The target was a DUF3090 family protein.

Target sequence: MAGPQNEFTQVTKFIPETFGEPGMRTFRINVDSASSTATIWLEKEQLRELSRAMQKLAEETSEVNEVISSPPTELEAAGLTTLDFKVERLAFGHNPETNMFIIDAHDLEDDFEAPTVRLWLTRTMINEFARTGLKIVNSGRPLCPLCEKPINSEGHYCVRKNGHRRVYPGEL

Starting minibinder sequence: NDFDANFQWVAIFKNVGKTMARYLKRKKKKIEAAKTQEELDALLAKIEAAREYFKKFPKFSAMFESVFNTLVEFINERRKELAQ

Backbone model:
């Protein structure tokens, strides 16, 4: 596979965000790296899977923590790169030689050749992202304790309770 | 340069089936549009590079191999068409 179209090696901002009403929320990842930025739009379940993968891999590589993380030495482009795309596929991994974590994000034009952007991330960034990511995916509509379906602001008919009465978020 | 070590990688798709179907459709169109054996050689090299890359994501390996084998069949058929 060819090298990335864009490579962010000096990341200073790496956060998940959400907007909109419960049940209709959109999700994105904001990245700042040197003078470049990326807005990466994704689905709720992709953010959940990424965040869980980050927790798992950060834990599985915790013995590497005693090695100082070192990003690649190649120069990030000096120009102002601004990316804004919906991700089709993410790949997430760990480089044990540099002790850095890597995200390859592929947009809709994903031709399995070059990711739209490769991000180099520290363990601290991964841990903070995963914590925030899980918090925002789980902070939407509360789940009904009986049927595990989301409870929206106008209530929810729960087939396990009786199907005739809405369960409202405040009743949990 | 050395970040592709054999460490564990995780692939996260929106919909892996749709992603692979789109890839197959796009590559088939490029194969059908190829006018020289050299163009087909270049397409084959890219397809095989993708096959090698996806070996590090074993979860969907049967689906990946099926798609790549199908594309190689399309290339072989196009080679015959150009040789006539």
């Amino acid at each position: 596979m060819a090298g990335p179209q864009n490579e962010f090696t000096q990341v200073t901002k790496f956060i998940p965000e959400t907007f909109g009403e419960p049940g209709m929320r959109t999700f994105r990842i904001n990245v700042d790296s040197a003078s470049s930025t990326a807005t990466i739009w994704l689905e709720k379940e992709q953010l959940r899977e990424l965040s869980r993968a980050m927790q798992k891999l950060a834990e599985e590589t915790s013995e590497v923590n005693e090695v100082i993380s070192s990003p690649p030495t190649e120069l990030e482009a000096a120009g102002l790169t601004t990316l804004d795309f919906k991700v089709e596929r993410l790949a997430f991994g760990h480089n044990p030689e540099t002790n850095m974590f890597i995200i390859d994000a592929h947009d809709l034009e994903d031709d399995f050749e070059a990711p739209t952007v490769r991000l180099w991330l520290t363990r601290t960034m991964i841990n903070e992202f995963a914590r925030t990511g899980l918090k925002i995916v789980n902070s939407g509509r509360p789940l009904c304790p009986l049927c595990e379906k989301p409870i929206n602001s106008e209530g929810h008919y729960c087939v396990r309770k009786n199907g005739h009465r809405r369960v409202y978020p405040g009743e949990l | 340069n050395d970040f592709d070590a054999n460490f564990q990688w995780v692939a996260i798709f929106k919909n892996v089936g749709k992603t692979m179907a789109r890839y197959l459709k796009r590559k088939k169109k490029k194969i059908e549009a190829a006018k020289t054996q050299e163009e087909l050689d270049a397409l084959l090299a890219k397809i095989e590079a993708a096959r090698e890359y996806f070996k590090k994501f074993p979860k969907f390996s049967a689906m990946f191999e099926s798609v790549f084998n199908t594309l190689v069949e399309f290339i072989n058929e196009r080679r015959k068409e150009l040789a006539q």

All structures and binding outcomes described here were predicted by computation, and none was measured.

## Candidate 1: W9V

W9V ranked worse than its parent, the starting design. Trp9, on the binder's strand, had spread its indole ring across target residues Ala91, Phe92, Gly93 and Ile102, whereas valine only grazed Phe92. Valine generally suits a strand, but it was probably too short to cover this patch of the target's sheet. Tryptophan was retained.

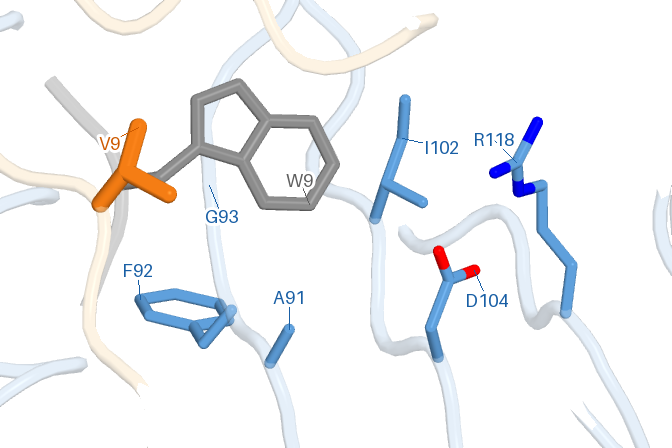
W9V is shown near target Ala91, Phe92, Gly93 and Ile102, with the old side chain gray, the new one orange and target residues blue. Throughout, dashed lines are the polar contacts of just the one model drawn; the text goes by what most predictions agree on, which may be fewer bonds.

## Candidate 2: D2Y

With D2Y, the design ranked about the same, and the parent was kept. Neither aspartate nor tyrosine made a lasting contact with the target from this position in the first helix. Elsewhere, binder Phe7 lost contact with target His94, as did binder Phe57 with target Ala91, at no evident cost.

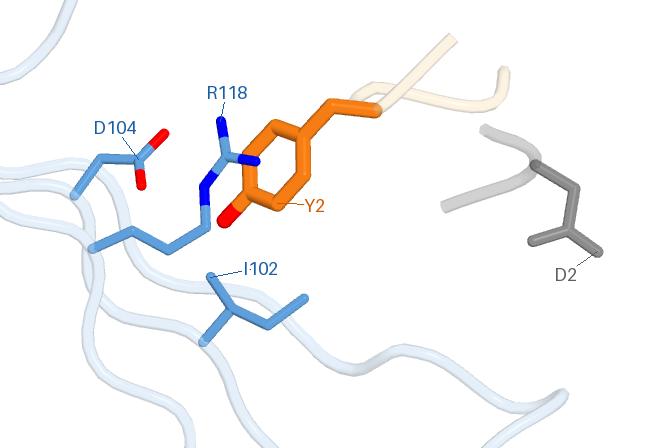
D2Y is shown near target Ile102, Asp104 and Arg118, with the old binder laid onto the new pose.

## Candidate 3: W9F + R22H

The pair W9F + R22H ranked far worse and was discarded. In the parent, Trp9 covered the target's sheet, and Arg22 in the second helix formed a salt bridge with target Glu88. The mutant could not be placed reliably on the target. Phenylalanine offers less surface than tryptophan, and histidine is shorter than arginine and usually neutral, so either mutation or both could have been responsible.

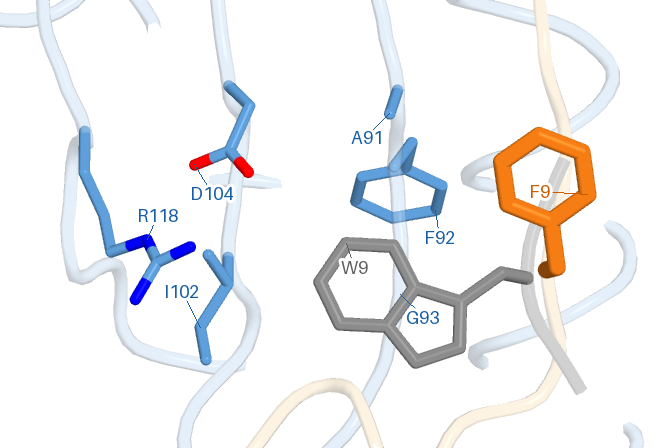
W9F is shown with target Ala91, Phe92, Gly93 and Ile102.

## Candidate 4: K30I

K30I also ranked far worse, so lysine stayed. Lys30 had reached from the binder's second helix to form a salt bridge with Asp111 in an acidic target loop. Isoleucine cannot make such a pair, and the loss of positive charge may have mattered. The predicted complex was too uncertain, however, to show what the new side chain did.

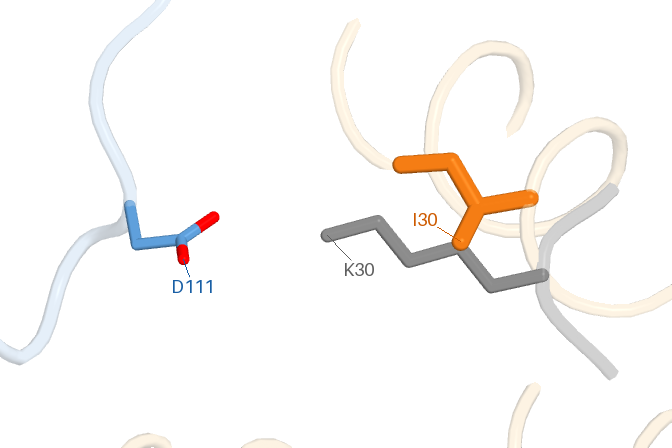
K30I is shown beside target Asp111.

## Candidate 5: T19S

T19S ranked worse than the parent and was set aside. Thr19, in the binder's second helix, had hydrogen-bonded to target Glu88 while resting against both that residue and target Phe112. Serine preserved the hydrogen bond but lost the packing, although binder Lys14 gained contact with target Gln46. Threonine's extra methyl group therefore seemed useful in this parent.

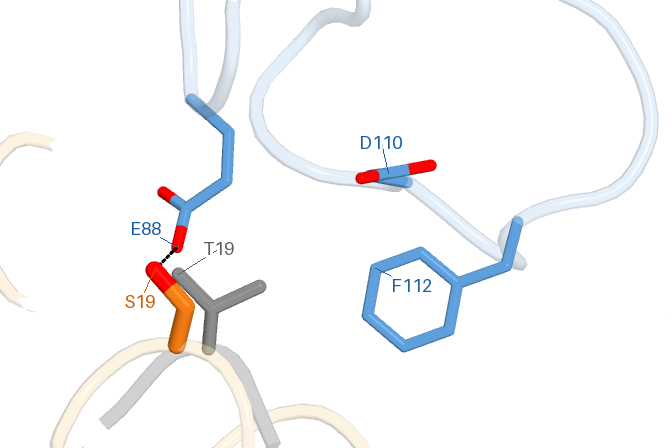
T19S is shown with target Glu88, Asp110 and Phe112.

## Candidate 6: Y23Q

The Y23Q candidate ranked far worse and was dropped. In the binder's second helix, Tyr23 had lain against target Asp111 and Phe112. No dependable arrangement emerged with glutamine, so the explanation remained an inference: a flexible polar side chain was probably a poor substitute for a broad ring beside the target's phenylalanine.

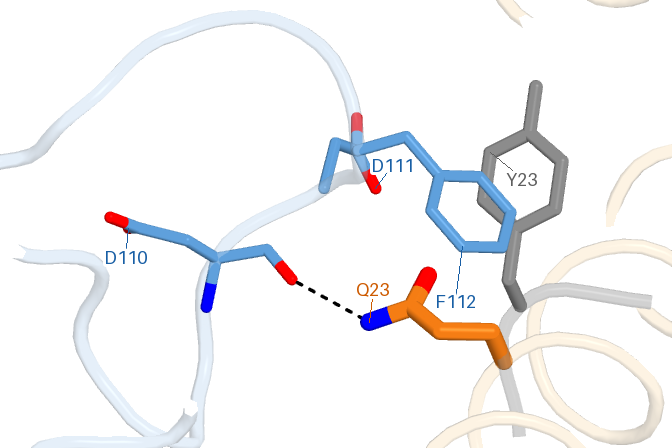
Y23Q is shown with target Asp110, Asp111 and Phe112.

## Candidate 7: K27A

K27A ranked worse, leaving the parent in place. Lys27, also in the second helix, had formed salt bridges with target Asp111 and Glu113, while alanine made no persistent contact. The result supported the idea that this face of the helix benefited from long, positively charged side chains opposite the acidic loop.

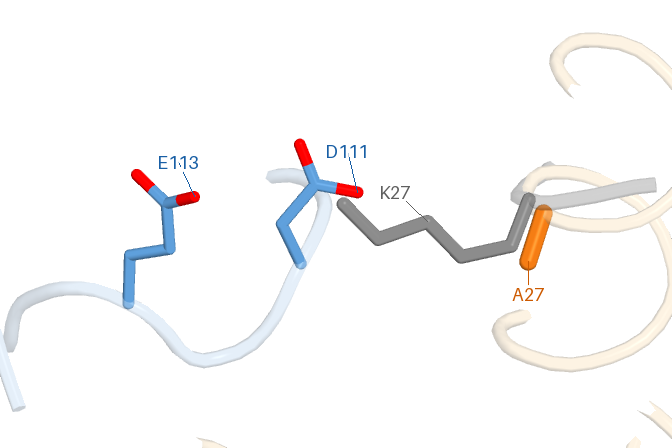
K27A is shown with target Asp111 and Glu113.

## Candidate 8: Y53I

Y53I ranked worse and was not kept. From the third helix, isoleucine touched target Met1 just as tyrosine had. The differences lay elsewhere: binder Lys27 lost its salt bridge to target Asp111, and binder Phe54 and Phe57 parted from target Arg89 and Ala91, respectively. Binder Arg26 gained contact with Asp111. Replacing the ring with a branched side chain may have altered how the helices sat on the target.

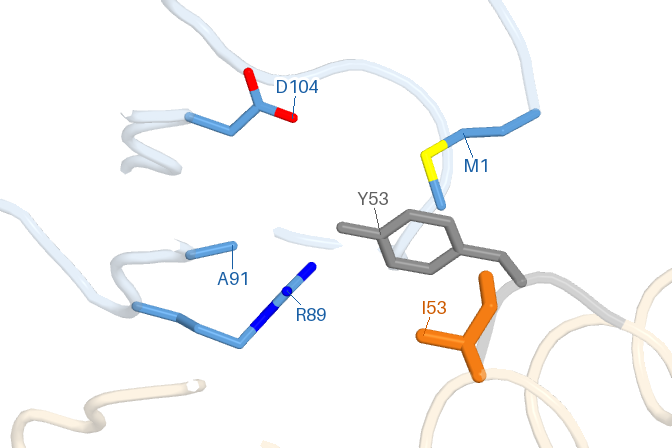
Y53I is shown with target Met1, Arg89, Ala91 and Asp104.

## Candidate 9: I12Q + T19Y

Together, I12Q + T19Y ranked far worse, and neither was carried forward. Ile12 on the binder's strand had nestled against target Gln46, Glu49 and Leu50, with its backbone hydrogen-bonded to that of Leu90. Binder Thr19 had engaged target Glu88 and Phe112. Glutamine may have weakened the nonpolar packing, or tyrosine may have crowded a small site, but the mutant had no trustworthy placement and the effects could not be separated.

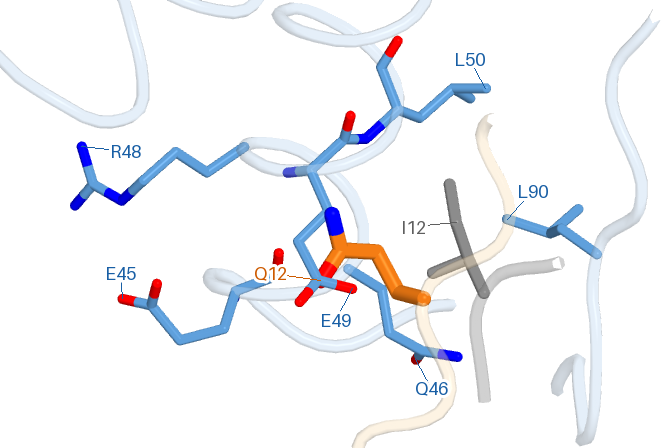
I12Q is shown near target Gln46, Glu49, Leu50 and Leu90, with the variant laid onto the parent's pose.

## Candidate 10: Y53F

Y53F, which removed only a hydroxyl group, ranked worse. Phenylalanine still met target Met1, but binder Trp9 lost contact with target Ile102, and binder Phe57 with target Ala91. An aromatic ring alone was apparently insufficient at this third-helix position, although the local contacts did not explain why. Tyrosine stayed.

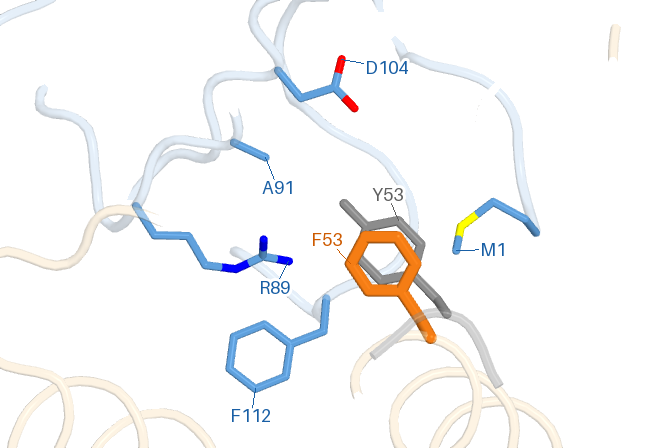
Y53F is shown with target Met1, Arg89, Ala91 and Phe112.

## Candidate 11: Q8T

Q8T ranked better and became the new parent. Gln8, on the binder's strand, had only brushed target Leu57, Glu60 and the stretch from Phe92 to His94. Threonine settled against Leu57. Its branched side chain favors an extended backbone and carries a methyl group, so it plausibly steadied the strand while improving a nonpolar contact.

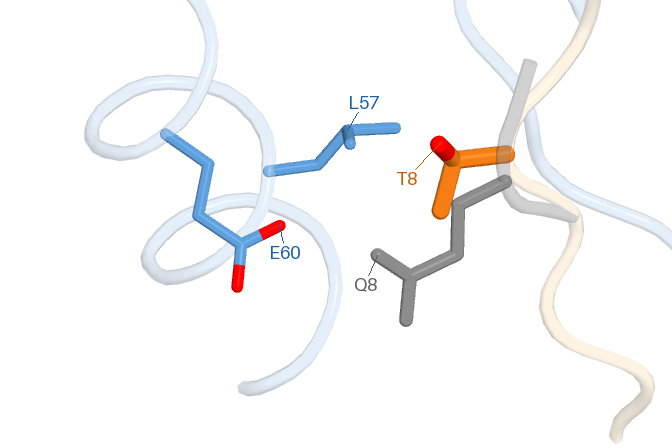
Q8T is shown with target Leu57 and Glu60.

## Candidate 12: F64W

Added to the Thr8 parent, F64W ranked worse and was rejected. Phe64 in the fourth helix had made no stable target contact, whereas tryptophan reached target Phe112. At the same time, binder Thr19 and Met20 lost their contacts with Phe112, and binder Arg26 lost a hydrogen bond to the backbone of target Leu108. The larger ring may have gained its contact by disturbing the fit of the second helix.

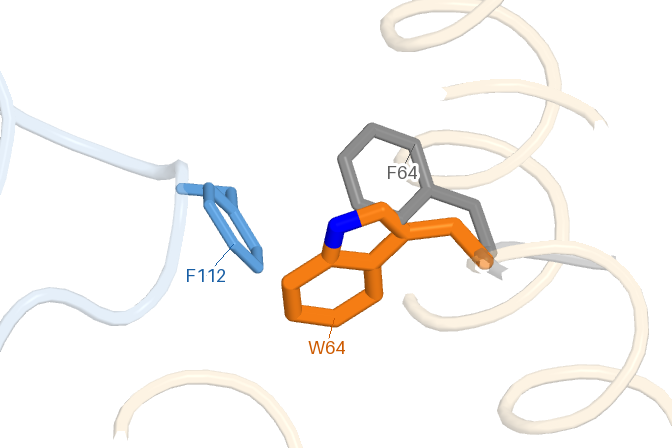
F64W is shown beside target Phe112.

## Candidate 13: T19S

On the Thr8 parent, T19S ranked about the same and was not adopted. This time serine kept both the hydrogen bond and the packing with target Glu88, though it again lost target Phe112. Among other shifts, binder Lys14 exchanged a salt bridge with target Glu43 for packing against Glu88, and binder Arg26 gained a hydrogen bond to the backbone of target Glu109. The value of threonine's methyl group appeared to depend on its surroundings.

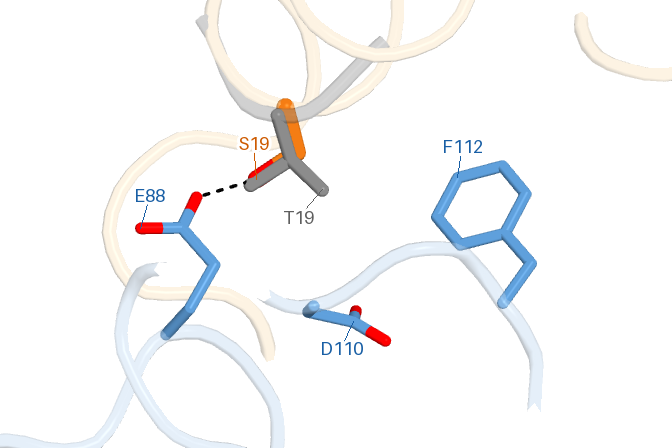
T19S is shown with target Glu88, Asp110 and Phe112.

## Candidate 14: K14G

K14G ranked better and joined Q8T in the parent. Lys14, in the loop after the binder's strand, had formed a salt bridge with target Glu43 and a backbone hydrogen bond with target Glu88, but it also lay near the like charge of target Lys86. Glycine instead made a backbone hydrogen bond to target Glu49.

Nearby, the backbone of binder Phe13 bonded to target Gln46, and binder Ile12 gained packing against target Leu90. Some packing was lost, including that of binder Thr19 and Met20 with target Phe112. Relief of repulsion and glycine's backbone freedom may have allowed a fit worth more than the surrendered contacts.

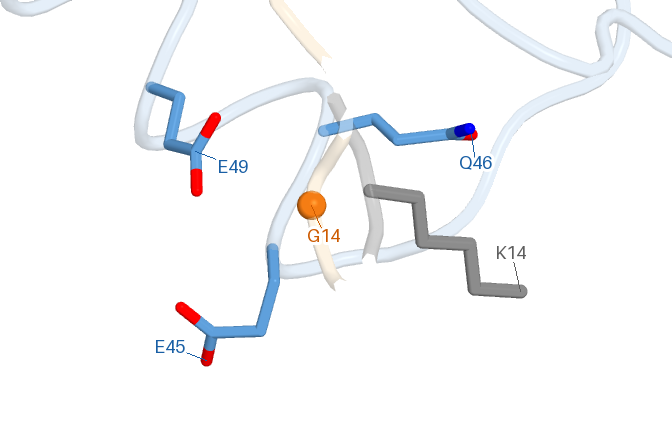
K14G is shown near target Glu45, Gln46 and Glu49, with the old binder laid onto the new pose.

## Candidate 15: W9L + V10M

W9L + V10M ranked far worse than the Gly14 parent, which was retained. On the binder's strand, Leu9 preserved most of tryptophan's contacts but lost target Gly93, and Met10 kept valine's backbone hydrogen bond with target Phe92. Binder Thr8 lost its backbone pairing with target His94, and binder Phe7 left target Gly93 and Trp120. New salt bridges from the second helix evidently did not compensate. The beginning of the strand may have loosened, though neither mutation could be singled out.

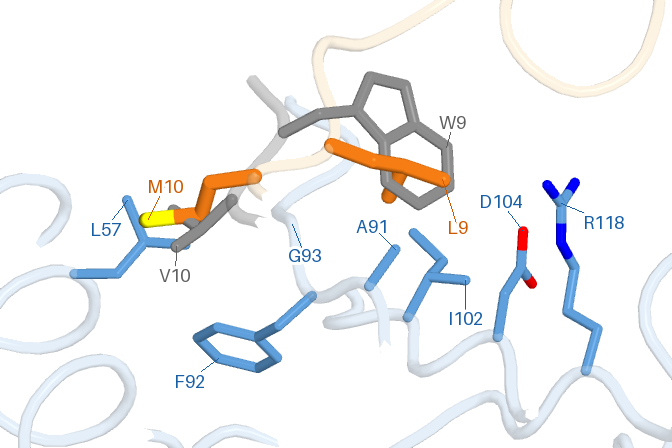
W9L + V10M is shown with target Leu57, Ala91, Phe92, Gly93 and Ile102.

## Candidate 16: A50F + F57W

The combination A50F + F57W ranked far worse and was discarded. Ala50 in the third helix had sat against target Phe112, whereas phenylalanine met target Arg89 instead. In the following binder loop, Trp57 lost the faint contact that Phe57 had with target Ala91. Hydrogen bonds from binder Phe13 to target Gln46 and from binder Thr19 to target Glu88 also disappeared. Added bulk at either position could have shifted the binder.

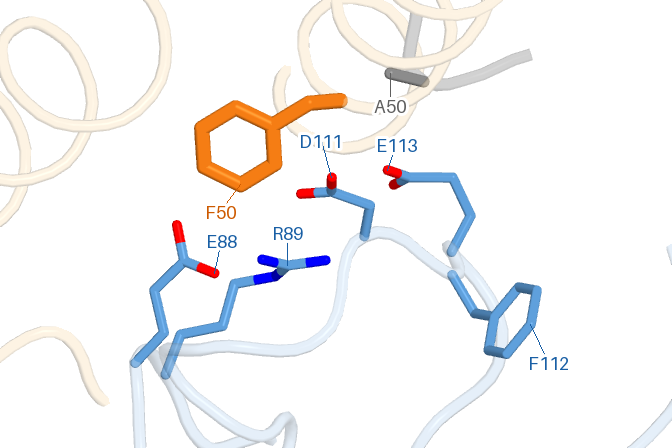
A50F is shown with target Arg89, Phe112 and Glu113.

## Candidate 17: Y53V

Y53V ranked far worse, so tyrosine was again retained. In this parent, Tyr53 hydrogen-bonded to target Arg89 and lay against both Arg89 and Phe112. Valine scarcely reached either, and binder Phe7 lost contact with target Gly93, His94 and Trp120. Taken with the isoleucine and phenylalanine results, this suggested that both the reach and the hydroxyl group of tyrosine mattered.

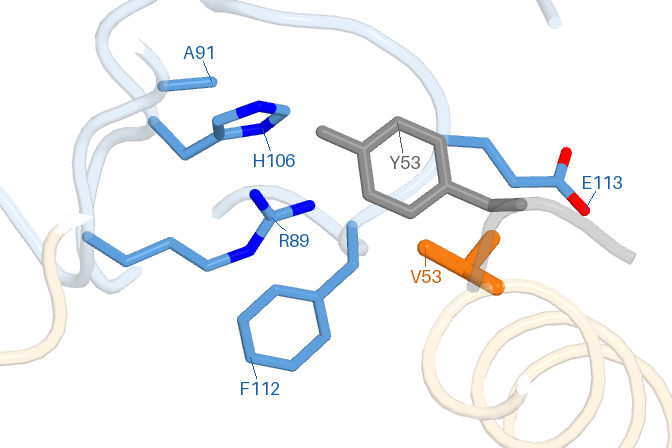
Y53V is shown with target Arg89, His106 and Phe112.

## Candidate 18: A11L + F54L

A11L + F54L ranked better, and both mutations were kept. On the binder's strand, Ala11 had only skimmed target Leu90, whereas leucine rested against target Ala91. In the third helix, Leu54 maintained phenylalanine's contact with target Phe112. Binder Phe13 also gained Phe112, while binder Phe7 lost target Gly93 and Trp120. Enlarging one side chain while shrinking another may have improved the packing, but their separate contributions were unknown.

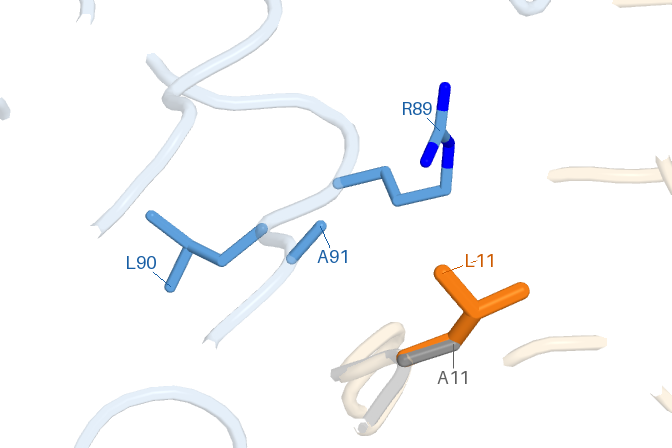
A11L is shown with target Arg89, Leu90 and Ala91.

## The resulting design

The best design carried Q8T + A11L + K14G + F54L. It ranked far better than the starting design, and its interface was predicted with confidence.

Final sequence: NDFDANFTWVLIFGNVGKTMARYLKRKKKKIEAAKTQEELDALLAKIEAAREYLKKFPKFSAMFESVFNTLVEFINERRKELAQ

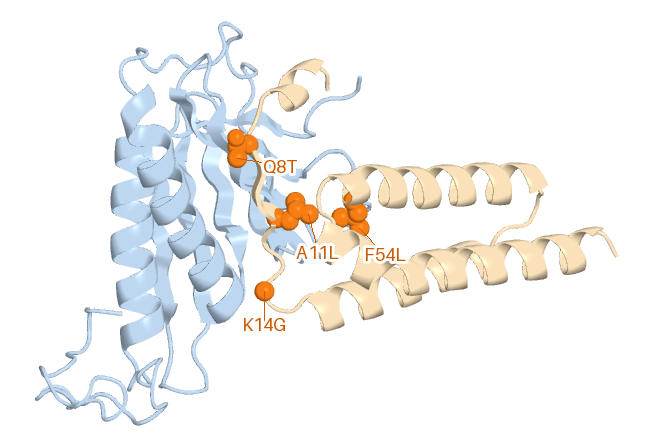
The whole final complex is shown with the target pale blue, the binder pale orange and the side chains that differ from the start as orange spheres.

The predictions favored a binder strand paired with the target's sheet, with the backbones of binder Thr8, Val10 and Ile12 bonded to target His94, Phe92 and Leu90. Along this strand they favored a compact, branched residue at position 8 and a broad tryptophan at 9. Nonpolar Leu11, tested only together with Leu54, met target Ala91. In the adjoining loop, glycine was preferred to lysine at 14.

They also favored nonpolar packing around target Phe112, supplied by binder Phe13, Tyr23, Ala50, Tyr53, Leu54 and Phe64. Tyrosine outranked every replacement tried at 23 and 53. Around this cluster, positive side chains matched the target's acids: binder Arg22 paired with Glu88, Lys27 with Asp111 and Lys46 with Glu113, while a small hydroxyl-bearing residue at binder position 19 bonded to Glu88. Lysine was also preferred to isoleucine at 30, although its salt bridge was absent from the final complex.

The changes to avoid, by these predictions, were shrinking binder Trp9, Tyr23 or Tyr53, removing positive charge opposite the acidic loop, and adding bulky rings around target Phe112.